The target is a bacterial protein containing a response regulatory domain. The site is a largely hydrophobic patch formed by two helices and nearby loops, with charged side chains around its rim.

Target sequence: MRVLIVEDSDSIVRMIQALMSARGFEVRSAPSGARGLEEAFAWKPHVILLDINLPGSYDGIQVCEKIRADKDIKDTPVIIISAMNDDEVKRRAHEAGATAYYEKPFSPLALLKEIESLQRRSGQW

Starting design, an 81-residue minibinder: SEASRFAREIARWVAASLGDLTRAEGREIYRRLARLDPENRAEYLRRARALEGPDRPPTEDSAELARALLKAIEDAYVRFN

Computed backbone of the complex, before any changes:
């Protein structure tokens, strides 16, 4: 199962990579929205973990919108992670088509179980 | 320092995960943070001491989470030293 992490924080990426790799997931990361989209299109991950606050031209909500507009990856689960405790940001994430939303700091085990649950529902991975 | 910033962020994640870890697992993680971030050593050791007392046995989930956190800290130690 392929997991893409679109996040510019090295500590978060490394923690998530360590946990997911221990469960046998393939993990890649991208430090910006533009790089995340490139990797999502090319690598076709089974799930995308996506920070809202990203450097460069695209924030995470815009990245999610771009994913949903692409005919090849539009159905890929997108889990948004955010330091923001703001109901409007959460609504915008939902409207952009996010599969789930986690506020930082979140339980890494809860995130892992969410991803495993998505795998089971797909029946494919 | 960059190591200190990394360590403090990991410490926030450990604090959020204490319900998923045994006390022994939490203590070991805080001791490793003290090594990575000596500027805040006293605080990490204080947190480790706060986790002394009766404990539950580790589960597969708690042990896996603890190993992942320790690996992140070890990788950071190598990277920043």
């Amino acid at each position: 199962m392929r997991v893409l992490i679109v996040e510019d924080s090295d500590s978060i990426v490394r923690m998530i990579q360590a946990l997911m790799s221990a469960r046998g997931f393939e993990v890649r990361s991208a430090p910006s929205g533009a790089r995340g989209l490139e990797e999502a299109f090319a690598w076709k991950p089974h799930v995308i973990l996506l920070d809202i606050n990203l450097p460069g031209s695209y924030d995470g909500i815009q990245v999610c919108e771009k994913i949903r507009a692409d005919k090849d990856i539009k159905d890929t689960p997108v889990i948004i992670i955010s330091a923001m405790n703001d109901d409007e940001v959460k609504r915008r994430a939902h409207e952009a088509g996010a599969t789930a939303y986690y506020e930082k700091p979140f339980s890494p085990l809860a995130l892992l179980k969410e991803i495993e649950s998505l795998q089971r529902r797909s029946g494919q991975w | 320092s960059e190591a200190s910033r990394f360590a403090r962020e990991i410490a926030r994640w450990v604090a959020a995960s204490l319900g998923d870890l045994t006390r022994a697992e939490g203590r070991e993680i805080y001791r490793r943070l003290a090594r990575l971030d000596p500027e805040n050593r006293a605080e990490y050791l204080r947190r480790a001491r706060a986790l002394e007392g009766p404990d539950r046995p580790p589960t597969e989930d708690s042990a896996e989470l603890a190993r992942a956190l320790l690996k992140a800290i070890e990788d950071a130690y190598v990277r920043f030293n």

All structures here are modelled, and all effects on binding are predicted from them rather than measured.

The binder meets the site with two helices. On helix 1, Trp13 lies among target Ile12, Met15, Pro105, Phe106 and Pro108, flanked by binder Phe6 and Glu9 on one side and Ala16 and Asp20 on the other. On helix 4, Leu65, Ala68 and Leu69 cover hydrophobic surface, while Asp61, Glu64 and Arg79 form salt bridges with the rim.

Round 1 changes binder Ala16 to Glu on helix 1, where the alanine rests against target Pro105. Following this change, the complex is predicted to be about equally stable. The glutamate reaches target Phe106 as well, and binder Ala72 picks up target Arg14. The new carboxylate finds no charged partner, which may be why the extra reach brings nothing. The starting design is kept.

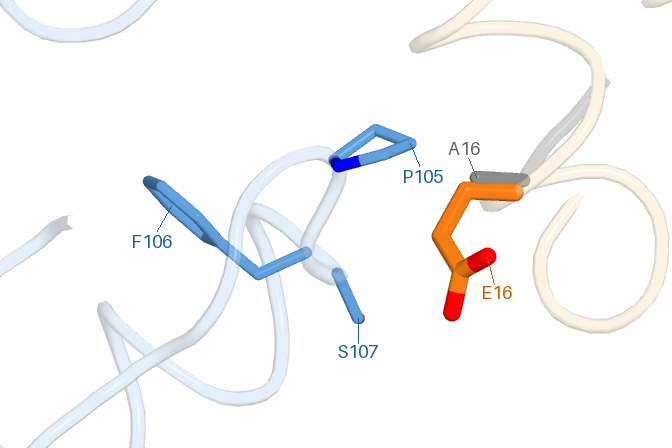
Ala16 to Glu, with the old side chain in gray, the new one in orange, and target Pro105, Phe106 and Ser107 in blue. In every panel, a dashed line is a polar contact in that particular model; only those that persist from model to model count as bonds in the text.

Round 2 changes binder Glu64 to Leu on helix 4. The glutamate lies against target Leu19, Ala22 and Arg23, forming a salt bridge with the arginine. The Leu64 variant shows better predicted binding and becomes the best design so far. Leucine still touches Leu19 and Arg23, although the arginine loses its bridges to both this position and binder Asp61, and binder Trp13 loses target Pro105. Covering Leu19 with a nonpolar side chain is probably worth more than these charge pairs.

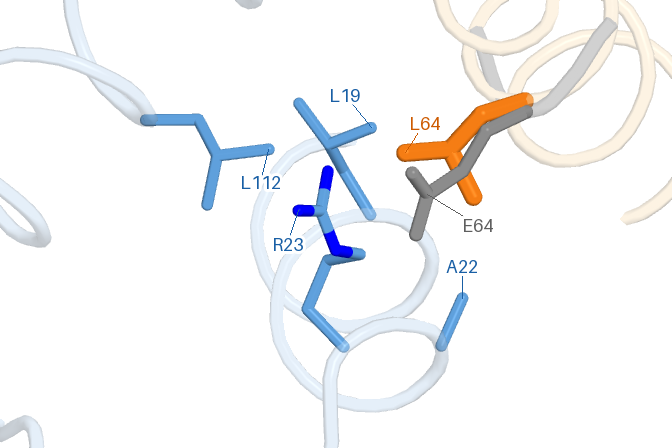
Glu64 to Leu, beside target Leu19, Ala22, Arg23 and Leu112.

Round 3 changes binder Leu69 to Phe, at a helix 4 position that contacts target Met15. Taken on its own, the change appears to favor binding in the model, and it is carried forward. The partner is still Met15, while binder Trp13 gains target Lys104 and regains Pro105. An aromatic ring offers methionine a broad face, and it may also help settle the neighboring packing.

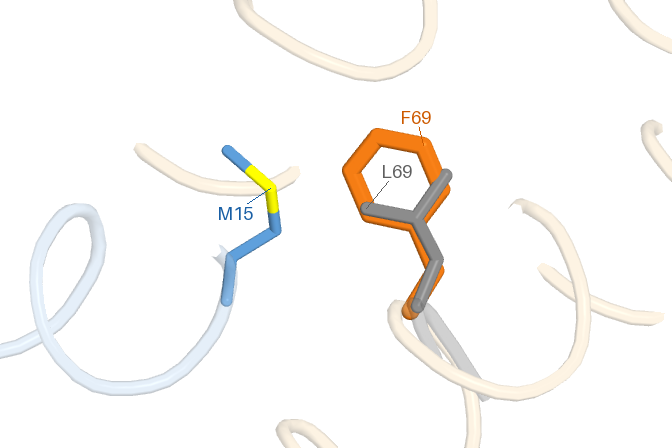
Leu69 to Phe, beside target Met15.

Round 4 changes binder Asp61 to Ile on helix 4. The aspartate touches target Leu109 and pairs with Lys113, while its bridge to Arg23 comes and goes between models. With Ile61 in place, the binder is predicted to underperform the best design so far. Isoleucine keeps only the Leu109 contact, so the lost charge pairing is the likely cost. Asp61 stays.

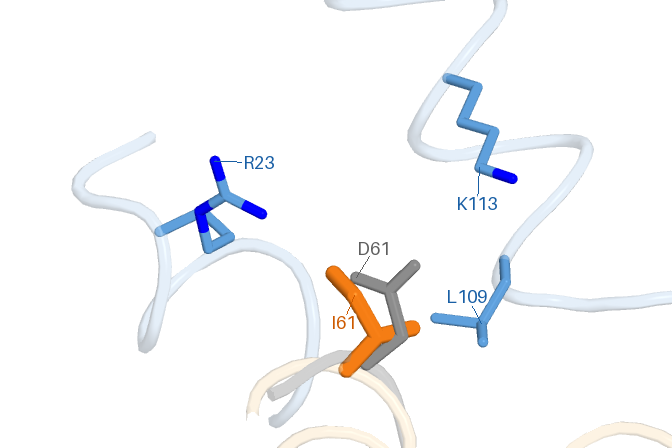
Asp61 to Ile, with target Arg23, Leu109 and Lys113.

Round 5 changes binder Ile29 to Val on helix 2, where the isoleucine has no consistent contact with the target. The modelled complex is about as stable as before. Valine also stays clear of the target, and removing a methyl group away from the interface seems to matter little. Ile29 is retained.

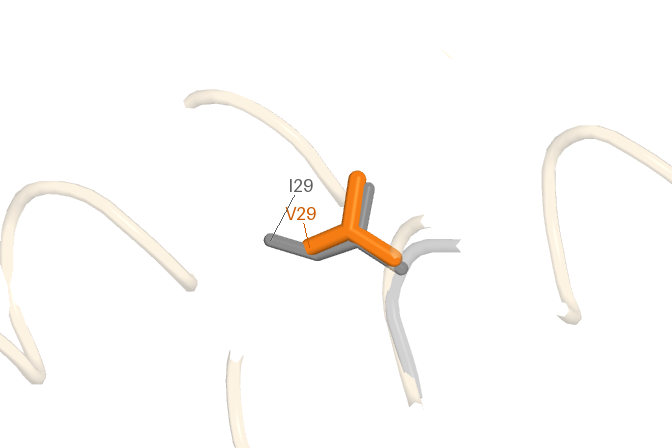
Ile29 to Val, with no target residue near enough to draw.

Round 6 changes binder Lys71 to Leu on helix 4, where the lysine leans on target Ala18. The Leu71 variant shows essentially unchanged predicted binding. Leucine keeps that contact, and a salt bridge appears between binder Asp75 and target Arg14 without evident benefit. The carbon chain of lysine probably covers the small alanine well enough already, and Lys71 stays.

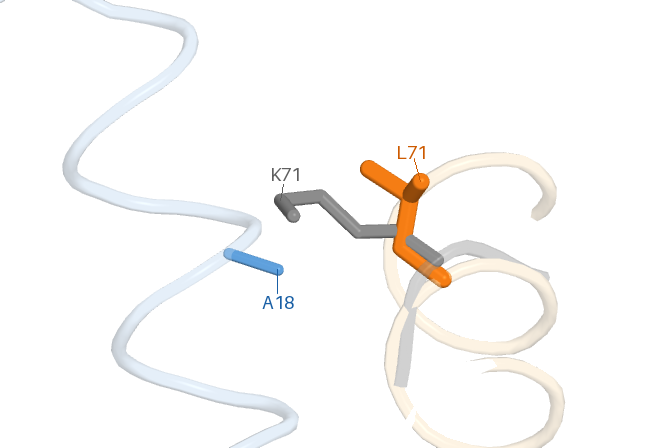
Lys71 to Leu, beside target Ala18.

Round 7 changes binder Leu64 to Arg, replacing the side chain that lies against target Leu19 and Arg23. Taken on its own, this appears to disfavor binding in the model. The arginine touches the same two residues but brings a positive charge close to that of Arg23. Repulsion is the likely cause, and Leu64 is kept.

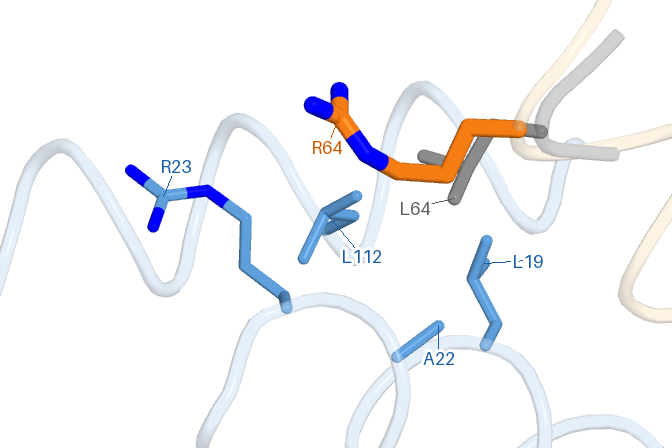
Leu64 to Arg, with target Leu19, Ala22, Arg23 and Leu112.

Round 8 changes binder Lys71 to Arg, again at the contact with target Ala18. With Arg71 in place, the binder is predicted to match the best design so far. Both the charge and the contact are preserved, so the target presumably sees little difference. The change is not carried forward.

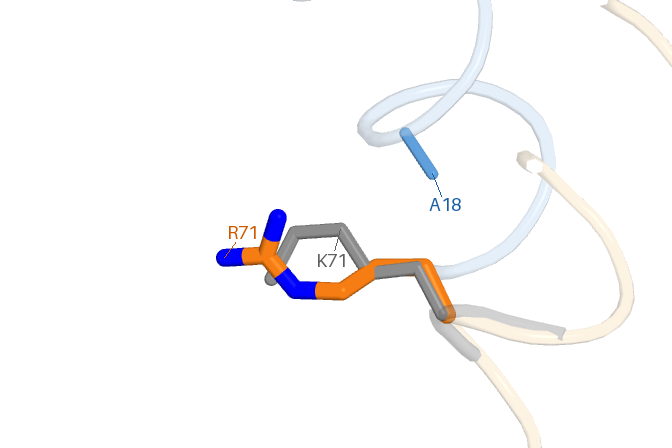
Lys71 to Arg, beside target Ala18.

Round 9 changes binder Phe69 to Lys, replacing the ring that sits against target Met15. Following this change, the complex is predicted to be far less stable. The variant cannot be placed reliably on the target, so its contacts are unknown. A plausible reading is that lysine removes hydrophobic packing and puts a charge where it would have to shed water with no partner. Phe69 stays.

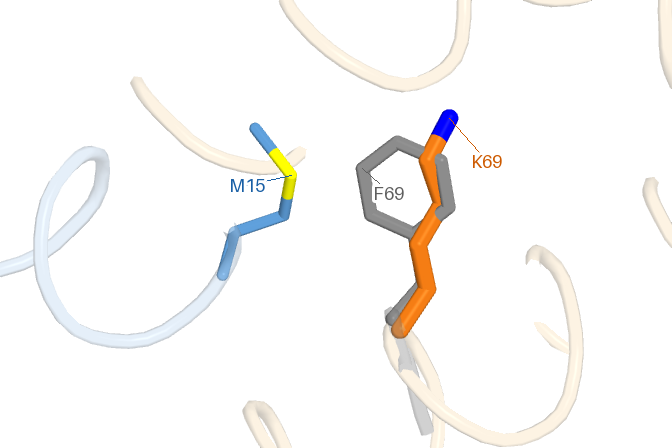
Phe69 to Lys near target Met15, with the variant laid onto the earlier design's pose.

Round 10 changes binder Leu65 to Tyr on helix 4, where the leucine contacts target Pro108 and Leu109. The Tyr65 variant shows much poorer predicted binding. Tyrosine keeps both contacts and adds target Leu19, while binder Phe6 loses target Asp10. These contacts alone do not explain so large a drop, though the bulky ring may crowd the interface or bury its hydroxyl unpaired. Leu65 is retained.

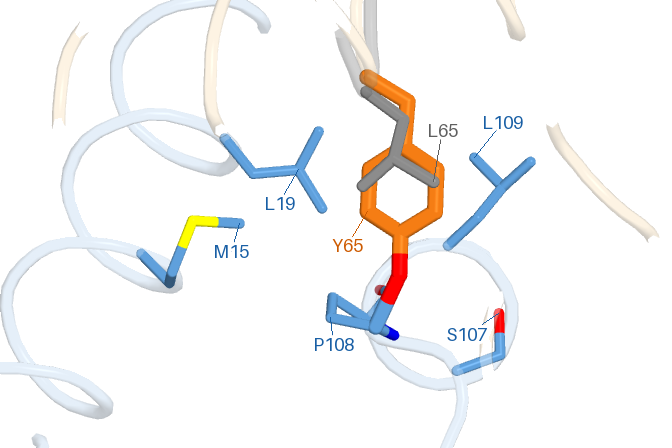
Leu65 to Tyr, among target Met15, Leu19, Ser107, Pro108 and Leu109.

Round 11 changes binder Ala16 to Leu, at the contact with target Pro105. By itself, the change appears to disfavor modelled binding. Leucine adds target Phe106, and binder Leu64 gains target Ala22. However, binder Trp13 loses target Lys104, and binder Asp20 loses its hydrogen bond to target Ser107. Since glutamate is tolerated here, size alone is an unlikely cause; leucine's branched shape may disturb the fit along the loop. Ala16 stays.

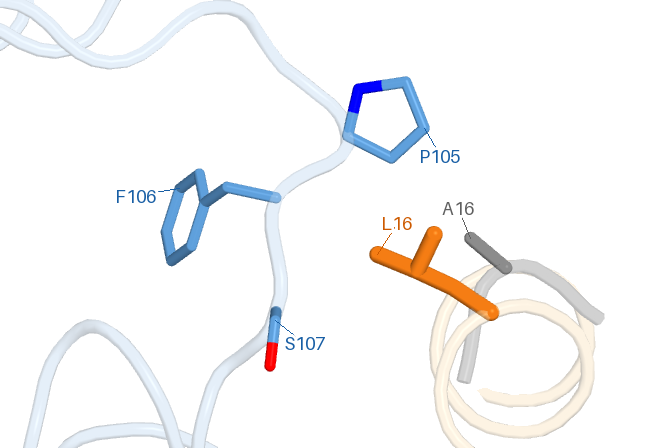
Ala16 to Leu, with target Pro105, Phe106 and Ser107.

Round 12 changes binder Trp13 to Tyr on helix 1. At this point the tryptophan touches target Ile12, Met15, Lys104, Pro105, Phe106 and Pro108. With Tyr13 in place, the binder is predicted to outperform the best design so far by a wide margin, and the change is carried forward. Tyrosine keeps every partner except Pro108 and shows no new hydrogen bond, so the contacts leave the gain unexplained. The smaller ring may sit more comfortably between the target's helix and loop.

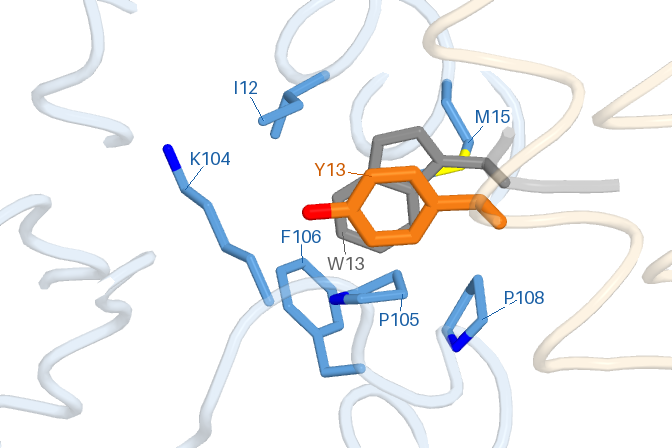
Trp13 to Tyr, among target Ile12, Met15, Lys104, Pro105, Phe106 and Pro108.

Round 13 changes binder Phe69 to Ala, at the position facing target Met15. Following this change, the computed complex is less stable. Alanine only grazes Met15. Contacts appear from binder Ile10, Leu65 and Ala72 to target Met15, Leu109 and Arg14, respectively, but they apparently cannot replace the ring. This fits a preference for a large nonpolar side chain, and Phe69 is kept.

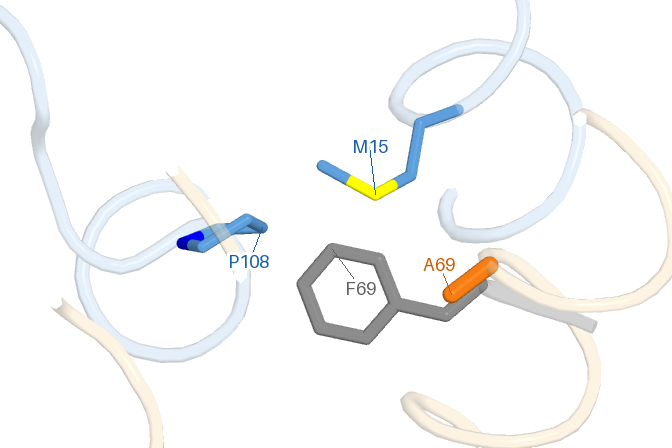
Phe69 to Ala, with target Met15 and Pro108.

Round 14 changes binder Leu64 to Tyr, where the leucine contacts target Leu19 and Arg23. The Tyr64 variant shows about the same predicted binding. Tyrosine keeps both partners, adds target Ala22 and Leu112, and hydrogen bonds to the backbone of Leu19. Those additions may only repay the cost of fitting a larger, more polar group. Either uncharged side chain seems to suit the position, and Leu64 stays.

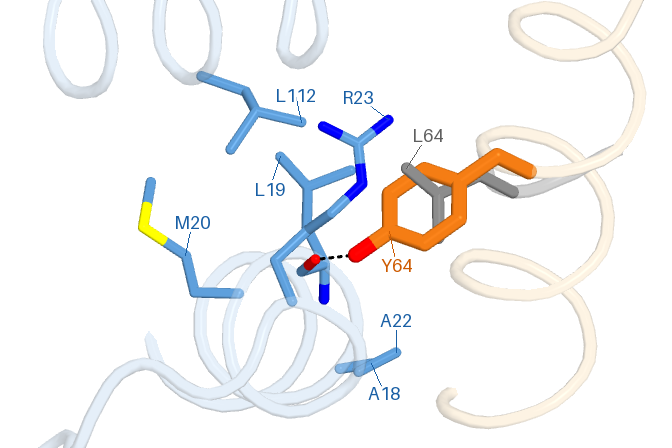
Leu64 to Tyr, among target Ala18, Leu19, Met20, Ala22, Arg23 and Leu112.

Round 15 changes binder Lys71 to Gln, where the lysine touches target Ala18. Taken on its own, the change appears binding-neutral in the model. Glutamine hardly reaches Ala18, which suggests that neither this contact nor the positive charge contributes much. Lys71 is retained.

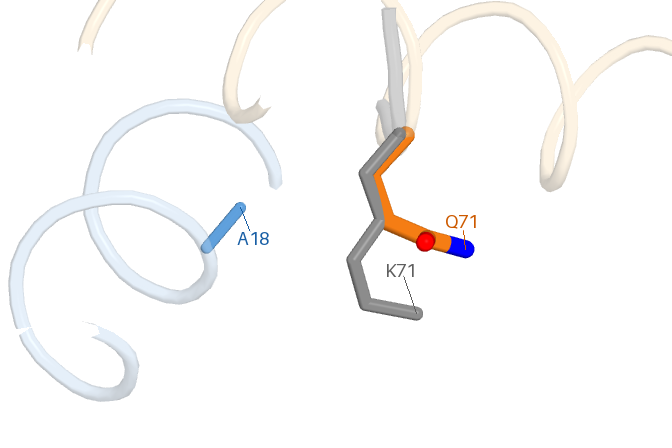
Lys71 to Gln, beside target Ala18.

Round 16 changes binder Glu28 to Arg, at a helix 2 position with no lasting target contact. With Arg28 in place, the binder is expected to match the best design so far. The arginine does not engage the target either, so the reversed charge is probably too remote to matter. Glu28 stays.

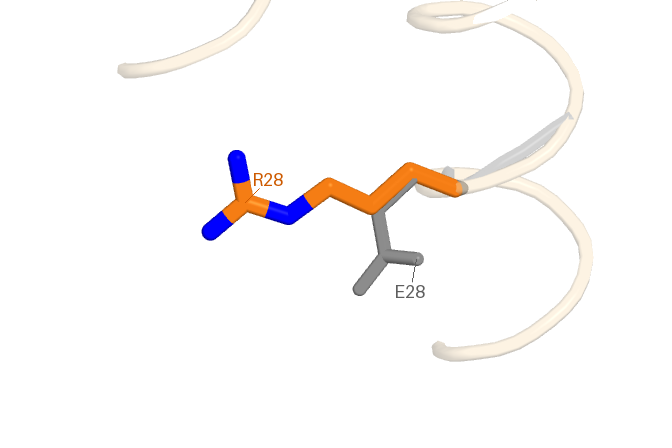
Glu28 to Arg, with no target residue close enough to show.

Round 17 changes binder Glu9 to Asn on helix 1, where the glutamate currently rests against target Ser11 and Ile12. Following this change, the complex is predicted to be about equally stable. Asparagine trades that packing for hydrogen bonds to target Ser9 and Ser11, and binder Ala72 gains target Arg14. The gains and losses may simply cancel. Glu9 is kept.

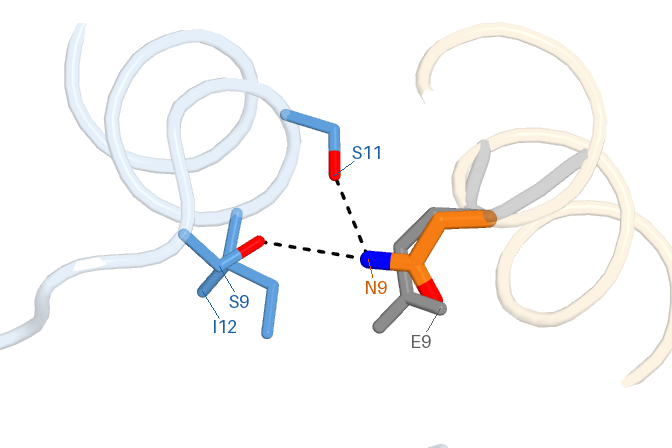
Glu9 to Asn, with target Ser9, Ser11 and Ile12.

Round 18 changes binder Asp20 to Val on helix 1. The aspartate hydrogen bonds to target Ser107 and touches Leu109. The Val20 variant shows essentially unchanged predicted binding. Valine loses the hydrogen bond but keeps Leu109, where a nonpolar contact may make up the difference. Asp20 stays.

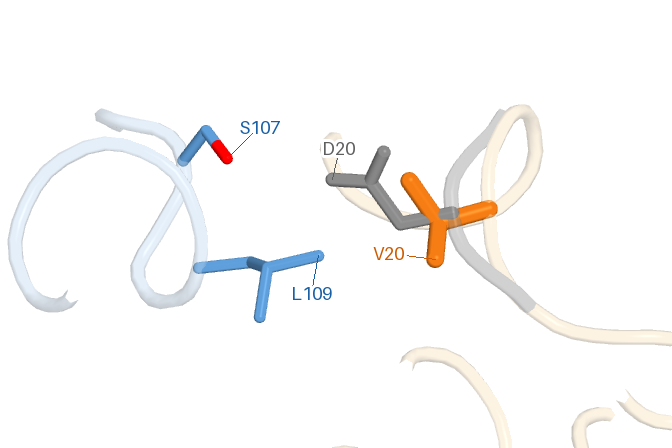
Asp20 to Val, with target Ser107 and Leu109.

The best design overall is the round 12 variant, which combines Glu64 to Leu, Leu69 to Phe and Trp13 to Tyr. It ranks far above the starting design in predicted binding, and its interface is modelled with confidence.

Final sequence: SEASRFAREIARYVAASLGDLTRAEGREIYRRLARLDPENRAEYLRRARALEGPDRPPTEDSALLARAFLKAIEDAYVRFN

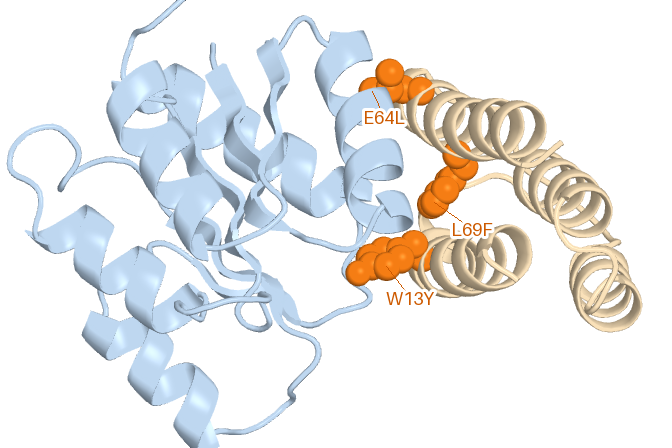
The whole final complex, with the target in pale blue, the binder in pale orange, and the changed side chains Tyr13, Leu64 and Phe69 as orange spheres.

For this target, the predictions favor a closely fitted hydrophobic center with two aromatic side chains against target Met15. At binder position 13, which also meets target Ile12 and the loop from Lys104 to Phe106, tyrosine is strongly preferred to tryptophan. At binder position 69, phenylalanine does better than leucine or alanine, and far better than lysine. Binder position 64 favors an uncharged side chain such as leucine or tyrosine over target Leu19, with both glutamate and arginine ranking lower. More contact is not always better: binder position 65 strongly favors leucine over tyrosine against target Pro108, and position 16 accepts alanine or glutamate beside target Pro105 but does worse with leucine.

At the rim, the predictions favor keeping binder Asp61 paired with target Lys113. Binder positions 9, 20 and 71 tolerate the substitutions tried, as do positions 28 and 29 away from the interface. Binder Phe6, Ala68 and Arg79 also contact the target, but their importance is untested. The changes the predictions most strongly disfavor are a lysine facing target Met15 and a tyrosine in place of binder Leu65.